# Side-chain changes at a nanobody interface with a DUF7659 family protein

The surface considered here belongs to a DUF7659 family protein from Pseudoalteromonas and is assembled from helices, short strands and the loops between them. The binder is a nanobody of 125 residues, numbered sequentially along its chain rather than by an antibody scheme. All structures and effects on binding come from computation, not from measurement.

Target sequence: MSLQNYLNTPMGILYSEMGAFFSFSSEQFNKKKVENTIYVSLGAGLLVPKCNVKSFIEEFDKIKDAAIKQDIEDNGIDAIILRELSNYECFYTGEIEDCVEALKCYSITETQIYTVFNFHRE

Starting nanobody: QVQLVESGGGSVQAGGSLRLSCAASGYTRNFMIMGWFRQAPGKEREGVAALMTAFGQGYYADSVKGRFTVSLDNAKNTVYLQMNSLKPEDTALYYCAAFPRFFIYDEDYDDSGYWGQGTQVTVSA

Here is the predicted structure of the unmutated complex.
């Protein structure tokens, strides 16, 4: 189970609560904009009302942190490590660097990853 | 140094399909948004499709919705654009773009991102 499974619903709520939307044309923008509202682009067509930008970023960070905690609670550290070792093909390449980078946000150490890697190595 | 390399462009007749790929190197797991943009001769660059890398749902321009699908392979840092039912109006230079973080400024540019060199898509009648 990937971290994205924990993010989909909370991110949808965040968009709705903060008035955020994607727009790729003036037509899309005009259909979705709220009158008398200044919008800021956060990249790639993502627009957020200027007054909500700080809150949007803060809530996004909270949602990510909560998703990580839920992933750990549901699956456990060793299962997450094994999942990401497989996801980055570490057993095929013999290298764990991509997995180490991917799991930094989980506060999972290189030593923990290497322990699981070596235990399951073939 | 971050590099974005697009591939999969080419010539196709109307109604055909193409799949574009954009491989990112030198920068892993820090992109927040990845997407596709295009520019036809004499026109402004326009957004085509994007997704947040942590949130798998794609977002699309109205002109391509239902025909194009954006997807991401996190393990390879590669974003794809599947283009079906191509029309001559889809003819353009297609760019991959990646944005490492949200940026809180009064600016409304996409200039904080990384951009590829583009891959040409040509759709003949």
């Amino acid at each position: 189970m990937s971290l994205q499974n924990y993010l989909n619903t909370p991110m949808g709520i965040l968009y709705s609560e903060m008035g955020a939307f994607f727009s790729f044309s003036s037509e899309q923008f005009n259909k979705k904009k709220v009158e008398n509202t200044i919008y800021v682009s956060l990249g790639a067509g993502l627009l957020v009302p200027k007054c909500n930008v700080k809150s949007f970023i803060e809530e996004f960070d909270k949602i990510k942190d909560a998703a990580i905690k839920q992933d750990i609670e549901d699956n456990g550290i060793d299962a997450i490590i094994l999942r990401e070792l497989s996801n980055y093909e570490c057993f095929y390449t013999g290298e764990i660097e991509d997995c180490v980078e991917a799991l930094k946000c989980y506060s999972i150490t290189e030593t923990q990853i290497y322990t699981v890697f070596n235990f399951h190595r073939e | 140094q971050v590099q974005l390399v697009e591939s999969g462009g080419g010539s196709v007749q109307a109604g055909g399909s193409l799949r574009l790929s954009c491989a990112a190197s030198g920068y892993t797991r820090n992109f927040m948004i990845m997407g596709w943009f295009r520019q036809a001769p004499g026109k402004e660059r326009e957004g085509v499709a994007a997704l947040m890398t942590a949130f798998g749902q794609g977002y699309y321009a109205d002109s391509v919705k239902g025909r194009f699908t954006v997807s991401l392979d996190n393990a390879k840092n590669t974003v794809y654009l599947q283009m079906n039912s191509l029309k001559p109006e889809d003819t353009a230079l297609y760019y991959c773009a990646a944005f490492p973080r949200f940026f809180i400024y009064d600016e409304d540019y996409d200039d904080s991102g990384y951009w590829g060199q583009g891959t040409q898509v040509t759709v003949s009648a």

Each design is compared with the parent, the best design up to that point. The starting nanobody has no reliably predicted position on the target.

## 1. Positions 33 and 50

The model suggests that arginine in place of Ile33 (CDR1), with tyrosine in place of Ala50 (CDR2), leaves affinity lower than before. Both side chains grow and one gains a charge, but neither parent nor variant docks convincingly, so contacts cannot explain the loss.

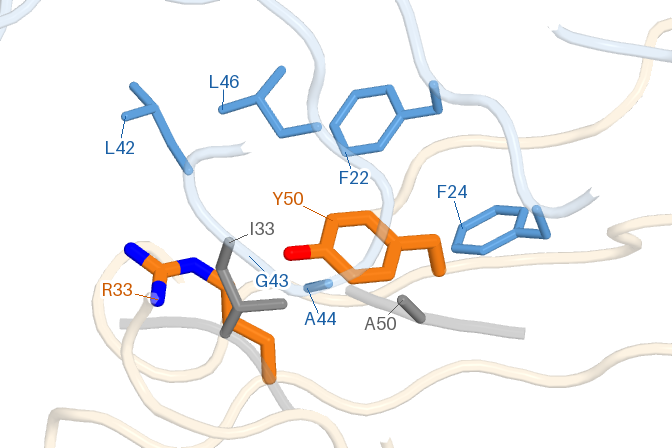
Arginine at 33 and tyrosine at 50 near target Phe22, Phe24 and Ala44, with old side chains gray, new ones orange and target residues blue. Dashes in these pictures mark polar contacts in a single prediction; the text goes by what most predictions agree on, which may be fewer bonds.

## 2. Positions 59 and 106

On this prediction, isoleucine in place of Tyr59 (CDR2) and leucine in place of Asp106 (CDR3) would make binding weaker. An aromatic ring and a negative charge give way to aliphatic groups. Placement remains uncertain, and neither change can be singled out.

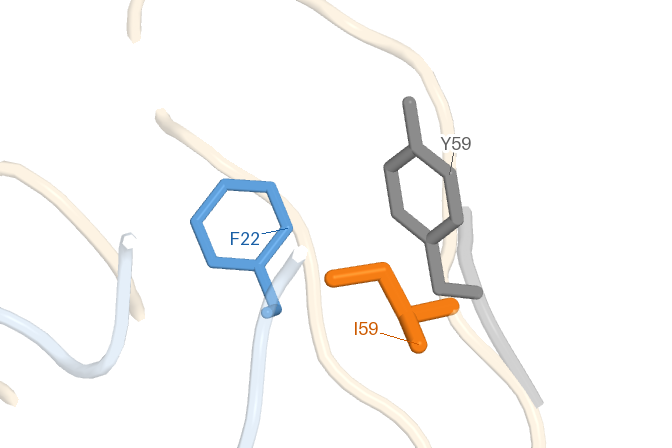
Isoleucine at 59 near target Phe22, with the parent overlaid on the new pose.

## 3. Positions 55 and 107

The predicted effect of asparagine in place of Phe55 (CDR2) and serine in place of Glu107 (CDR3) is about neutral. These small polar residues yield no dependable binding geometry, and the parent stays.

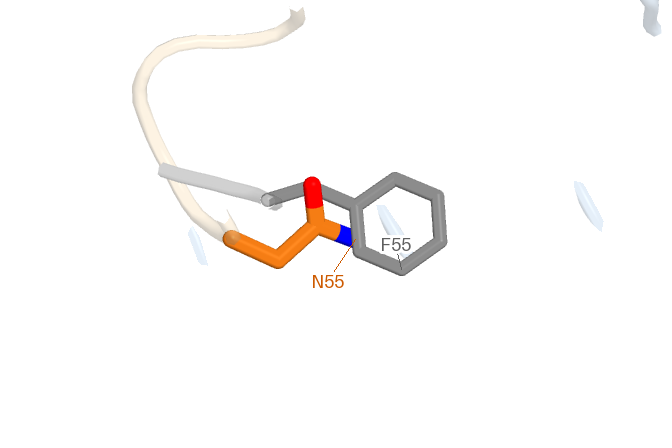
Asparagine at 55, with the parent overlaid on the new pose and no target residue close enough to draw.

## 4. Position 108

In terms of modelled binding, phenylalanine in place of Asp108 (CDR3) puts the binder roughly on par with the parent. The new ring only grazes target Ser41, which offers little hydrophobic surface. The change is not kept.

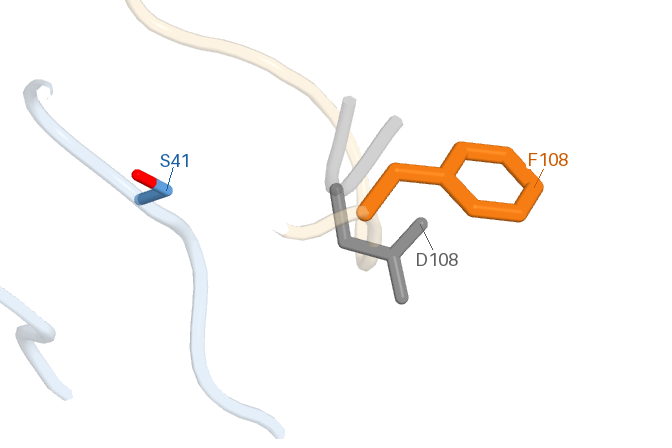
Phenylalanine at 108 beside target Ser41.

## 5. Positions 52 and 55

The model suggests that arginine in place of Met52 and leucine in place of Phe55, both in CDR2, lower affinity. The loop gains a charge and loses a ring, but without a settled complex the cause is unclear.

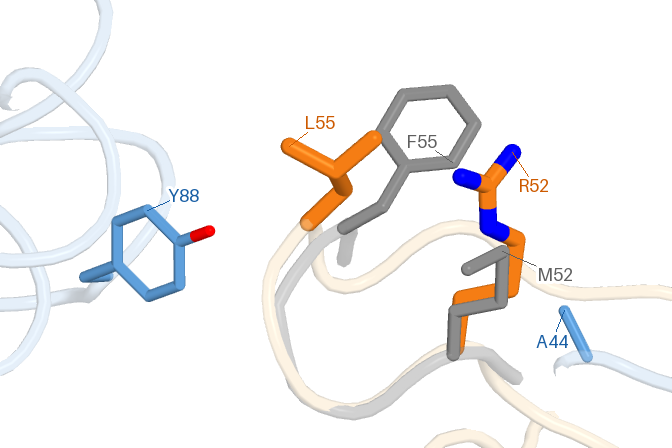
Arginine at 52 and leucine at 55 with target Ala44 and Tyr88, the parent overlaid on the new pose.

## 6. Positions 29 and 59

On this prediction, tyrosine in place of Arg29 (CDR1) and valine in place of Tyr59 would make binding little different. Docking is unresolved before and after, so the result says little about either position, and the parent is retained.

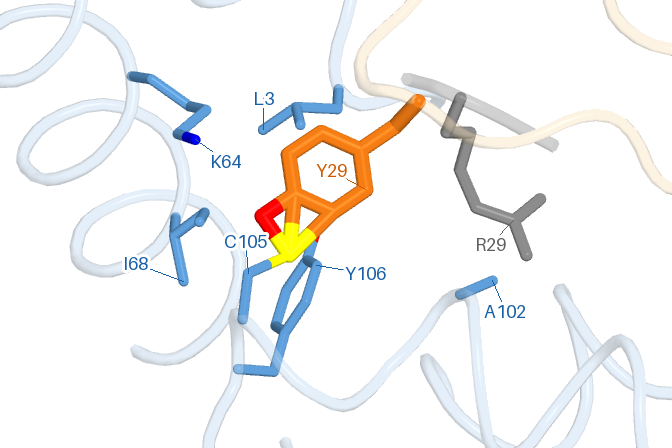
Tyrosine at 29 with target Leu3, Lys64 and Tyr106, the parent overlaid on the new pose.

## 7. Position 52

The computed effect on binding of arginine in place of Met52, now made alone, is negative. This change could therefore account for the loss in design 5. A charged group may suit the position less well than methionine, although no trustworthy contacts confirm this.

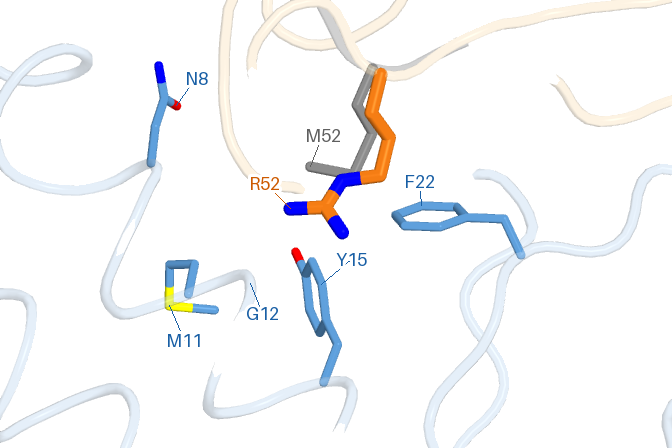
Arginine at 52 with target Met11, Tyr15 and Phe22, the parent overlaid on the new pose.

## 8. Position 55

Glutamine in place of Phe55 makes the binder superior to the parent in predicted binding. A defined complex emerges, in which Gln55 hydrogen-bonds to target Tyr15, rests against Asn8 and forms a backbone hydrogen bond with Gln4. Phenylalanine and leucine lack a polar side chain, and asparagine is a carbon shorter, so the position plausibly needs both an amide and reach. This design becomes the parent.

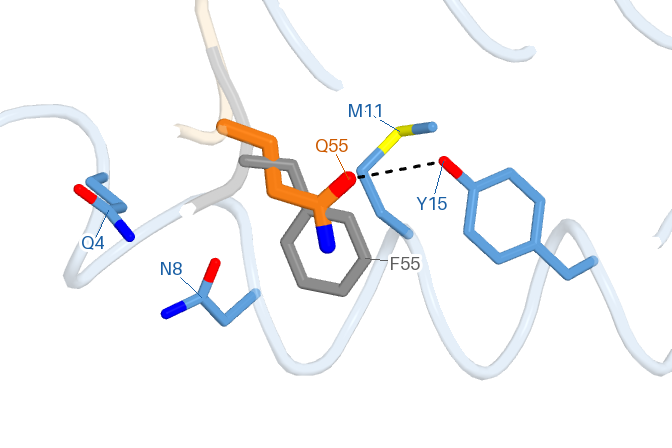
Glutamine at 55 among target Gln4, Asn8, Met11 and Tyr15.

## 9. Positions 29 and 105

The model suggests that glycine in place of Arg29 and threonine in place of Tyr105 (CDR3) leave affinity about where it was. Position 29 skims target Glu101 either way, while position 105 loses a faint contact with target Lys54, so both seem peripheral. Elsewhere, binder Met52 and Gln55 gain packing on target Leu46 and Tyr15 respectively, and binder Tyr59 leaves target Phe24. Neither change is kept.

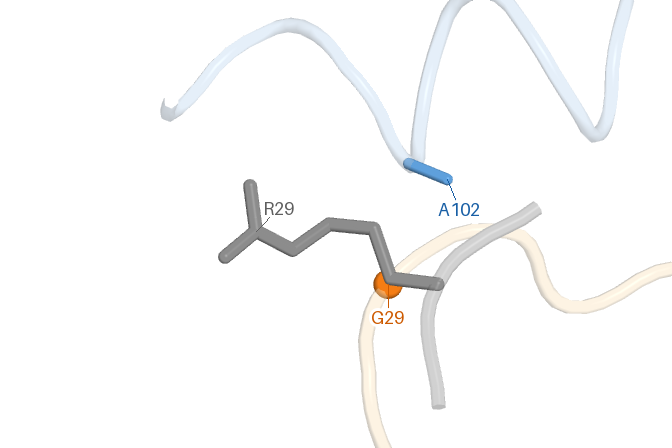
Glycine at 29 near target Ala102, with the parent overlaid on the new pose.

## 10. Positions 50 and 105

On this prediction, methionine in place of Ala50 and tryptophan in place of Tyr105 would make binding much weaker. The parent's Ala50 nestles against target Phe22, Phe24 and Ala44, whereas Tyr105 is marginal, and the variant loses its defined placement. Crowding at 50 would fit both this result and the tyrosine of design 1, but neither design isolates it.

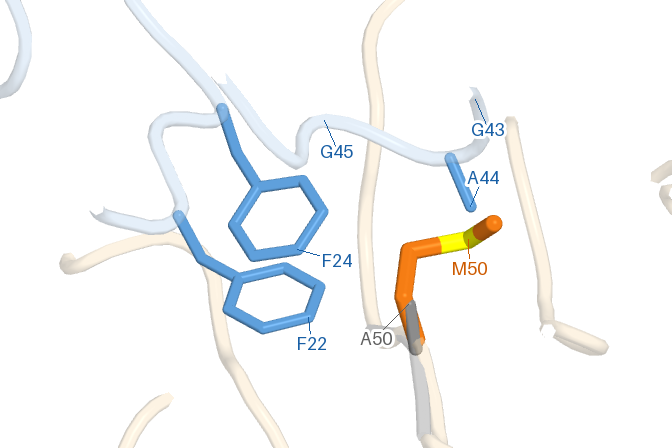
Methionine at 50 near target Phe22, Phe24 and Ala44, with the variant overlaid on the parent's pose.

## 11. Position 59

The predicted effect on binding of tryptophan in place of Tyr59 is negative. Tyrosine lies against the rings of target Phe22 and Phe24, and with tryptophan the docking becomes uncertain. The larger indole may not fit the same space.

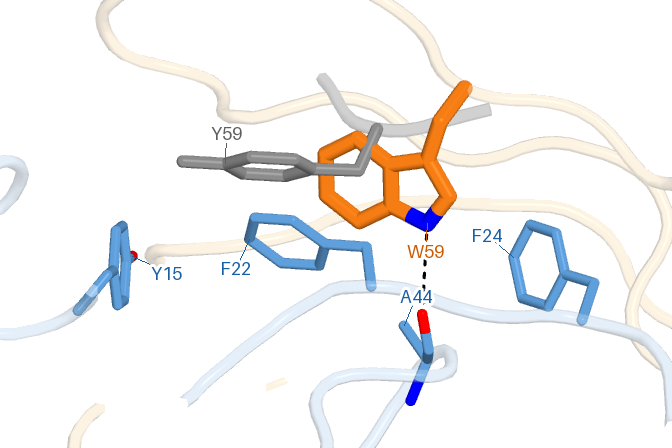
Tryptophan at 59 with target Tyr15, Phe22, Phe24 and Ala44.

## 12. Positions 99 and 103

Arginine in place of Phe99 and tryptophan in place of Phe103, both in CDR3, make the binder far inferior to the parent in modelled binding. Phe99 covers target Gly43 and Ala44, Phe103 brushes target Leu42, and the variant has no reliable orientation. This small, uncharged patch seems a poor home for arginine, though the bulkier tryptophan may share responsibility.

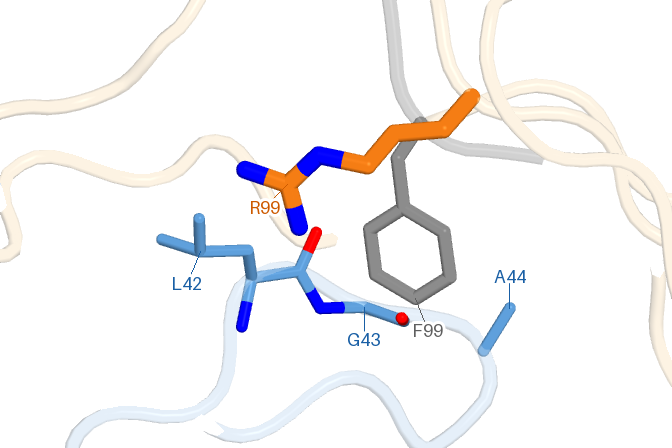
Arginine at 99 near target Leu42, Gly43 and Ala44.

## 13. Position 59

The model suggests that leucine in place of Tyr59 leaves affinity much lower than before. The arrangement that holds tyrosine against target Phe22 and Phe24 again dissolves. Read with the tryptophan result, this implies that shape matters beyond hydrophobicity, with a single flat ring fitting best. Valine's apparent tolerance in design 6 comes from a paired change in a parent with no defined interface to lose.

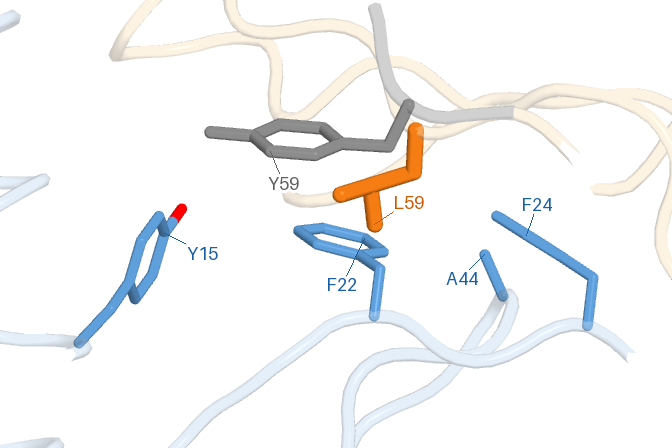
Leucine at 59 near target Tyr15, Phe22 and Phe24, with the variant overlaid on the parent's pose.

## 14. Positions 54 and 104

On this prediction, isoleucine in place of Ala54 (CDR2) and valine in place of Ile104 (CDR3) would make binding much stronger. Alanine scarcely reaches target Gln4 and Leu7, whereas isoleucine packs against Leu3, Leu7, Phe60 and Lys64, apparently filling a largely hydrophobic space between helices. Val104 meets target Val53, where isoleucine had no stable partner, and binder Tyr109 loses its contact with target Val40. The credit cannot be divided, and both changes pass into the new parent.

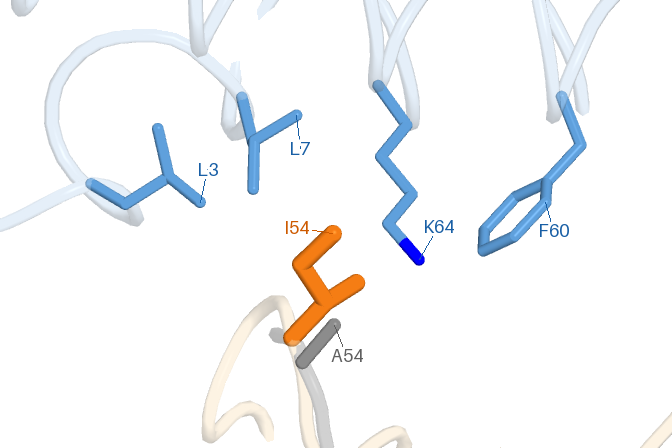
Isoleucine at 54 with target Leu3, Leu7, Phe60 and Lys64.

## 15. Positions 99 and 108

The computed effect on binding of tyrosine in place of Phe99 and phenylalanine in place of Asp108 is positive. Tyr99 keeps a ring over target Gly43 and Ala44, and Phe108 lightly touches target Ser41, where aspartate made no lasting contact. Binder Ala75 gains target Glu89, while binder Met52 and Val104 part from target Phe60 and Val53. These shifts do not clearly explain the gain, and phenylalanine's neutrality in design 4 belongs to a different parent. Both changes are carried forward.

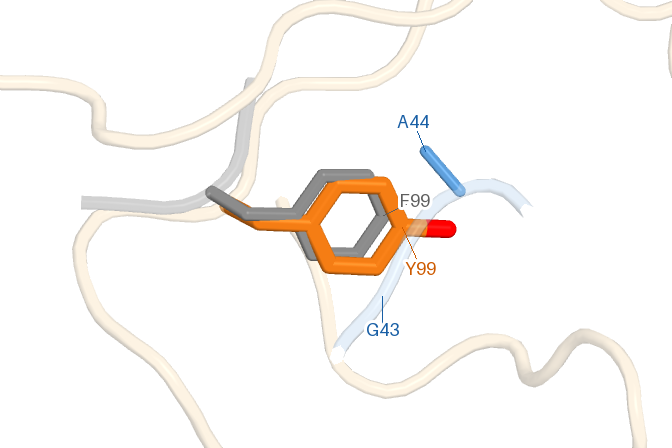
Tyrosine at 99 beside target Gly43 and Ala44.

## 16. Position 102

Leucine in place of Phe102 (CDR3) makes the binder inferior to the parent in predicted binding. Phenylalanine sits among target Leu42, Phe56, Ile57 and Phe60. Leucine keeps these partners except Ile57, suggesting that it underfills the hydrophobic pocket. Phe102 stays.

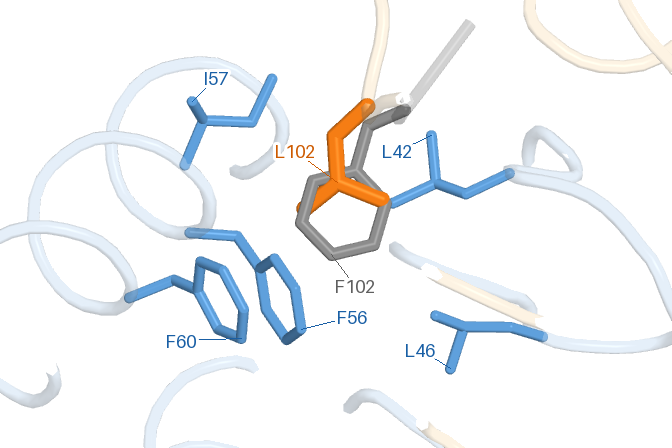
Leucine at 102 with target Leu42, Leu46, Phe56, Ile57 and Phe60.

## What the target asks of a binder

The best design overall is design 15, which carries Ile54, Gln55, Tyr99, Val104 and Phe108. Its interface is modelled with confidence, and it is predicted to bind far better than the starting nanobody.

Final nanobody: QVQLVESGGGSVQAGGSLRLSCAASGYTRNFMIMGWFRQAPGKEREGVAALMTIQGQGYYADSVKGRFTVSLDNAKNTVYLQMNSLKPEDTALYYCAAYPRFFVYDEFYDDSGYWGQGTQVTVSA

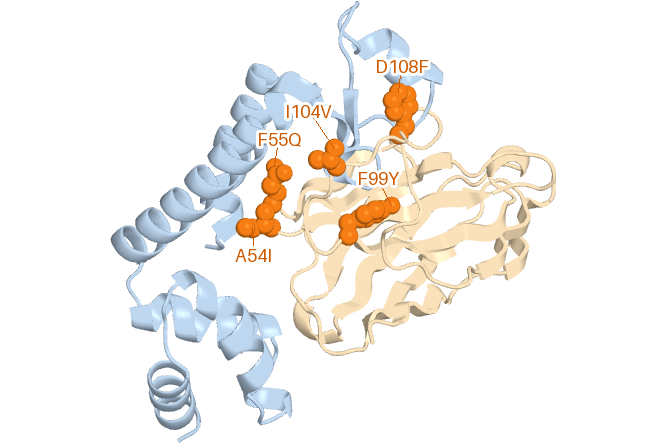
The final complex, with the target pale blue, the binder pale orange and side chains that differ from the start as orange spheres.

The predictions favor a closely fitted hydrophobic interface with polar contacts at its edges. Single changes support glutamine at 55, which finally bonds to target Tyr15 and packs on Met11; tyrosine at 59, against target Tyr15, Phe22 and Phe24; phenylalanine at 102, in the pocket around target Phe56 and Phe60; and methionine over arginine at 52, beside target Phe22. Paired changes point less firmly to a branched hydrophobic residue at 54, a small one at 50, and an aromatic ring at 99 and isoleucine at 33, both over target Gly43 and Ala44.

Untested positions complete the modelled interface. Binder Met32 lies on target Phe60. In the framework, Tyr60 and Asp62 hydrogen-bond to target Gln28, Asp62 forms a salt bridge with target Lys31, Ala61 meets target Phe24, and Asn74 and Ala75 rest on target Tyr88.

The predictions argue against leucine at 59 or 102, tryptophan at 59 and arginine at 52. More tentatively, they discourage added bulk at 50 and arginine at 33 or 99, where the binder faces the target's small, uncharged residues.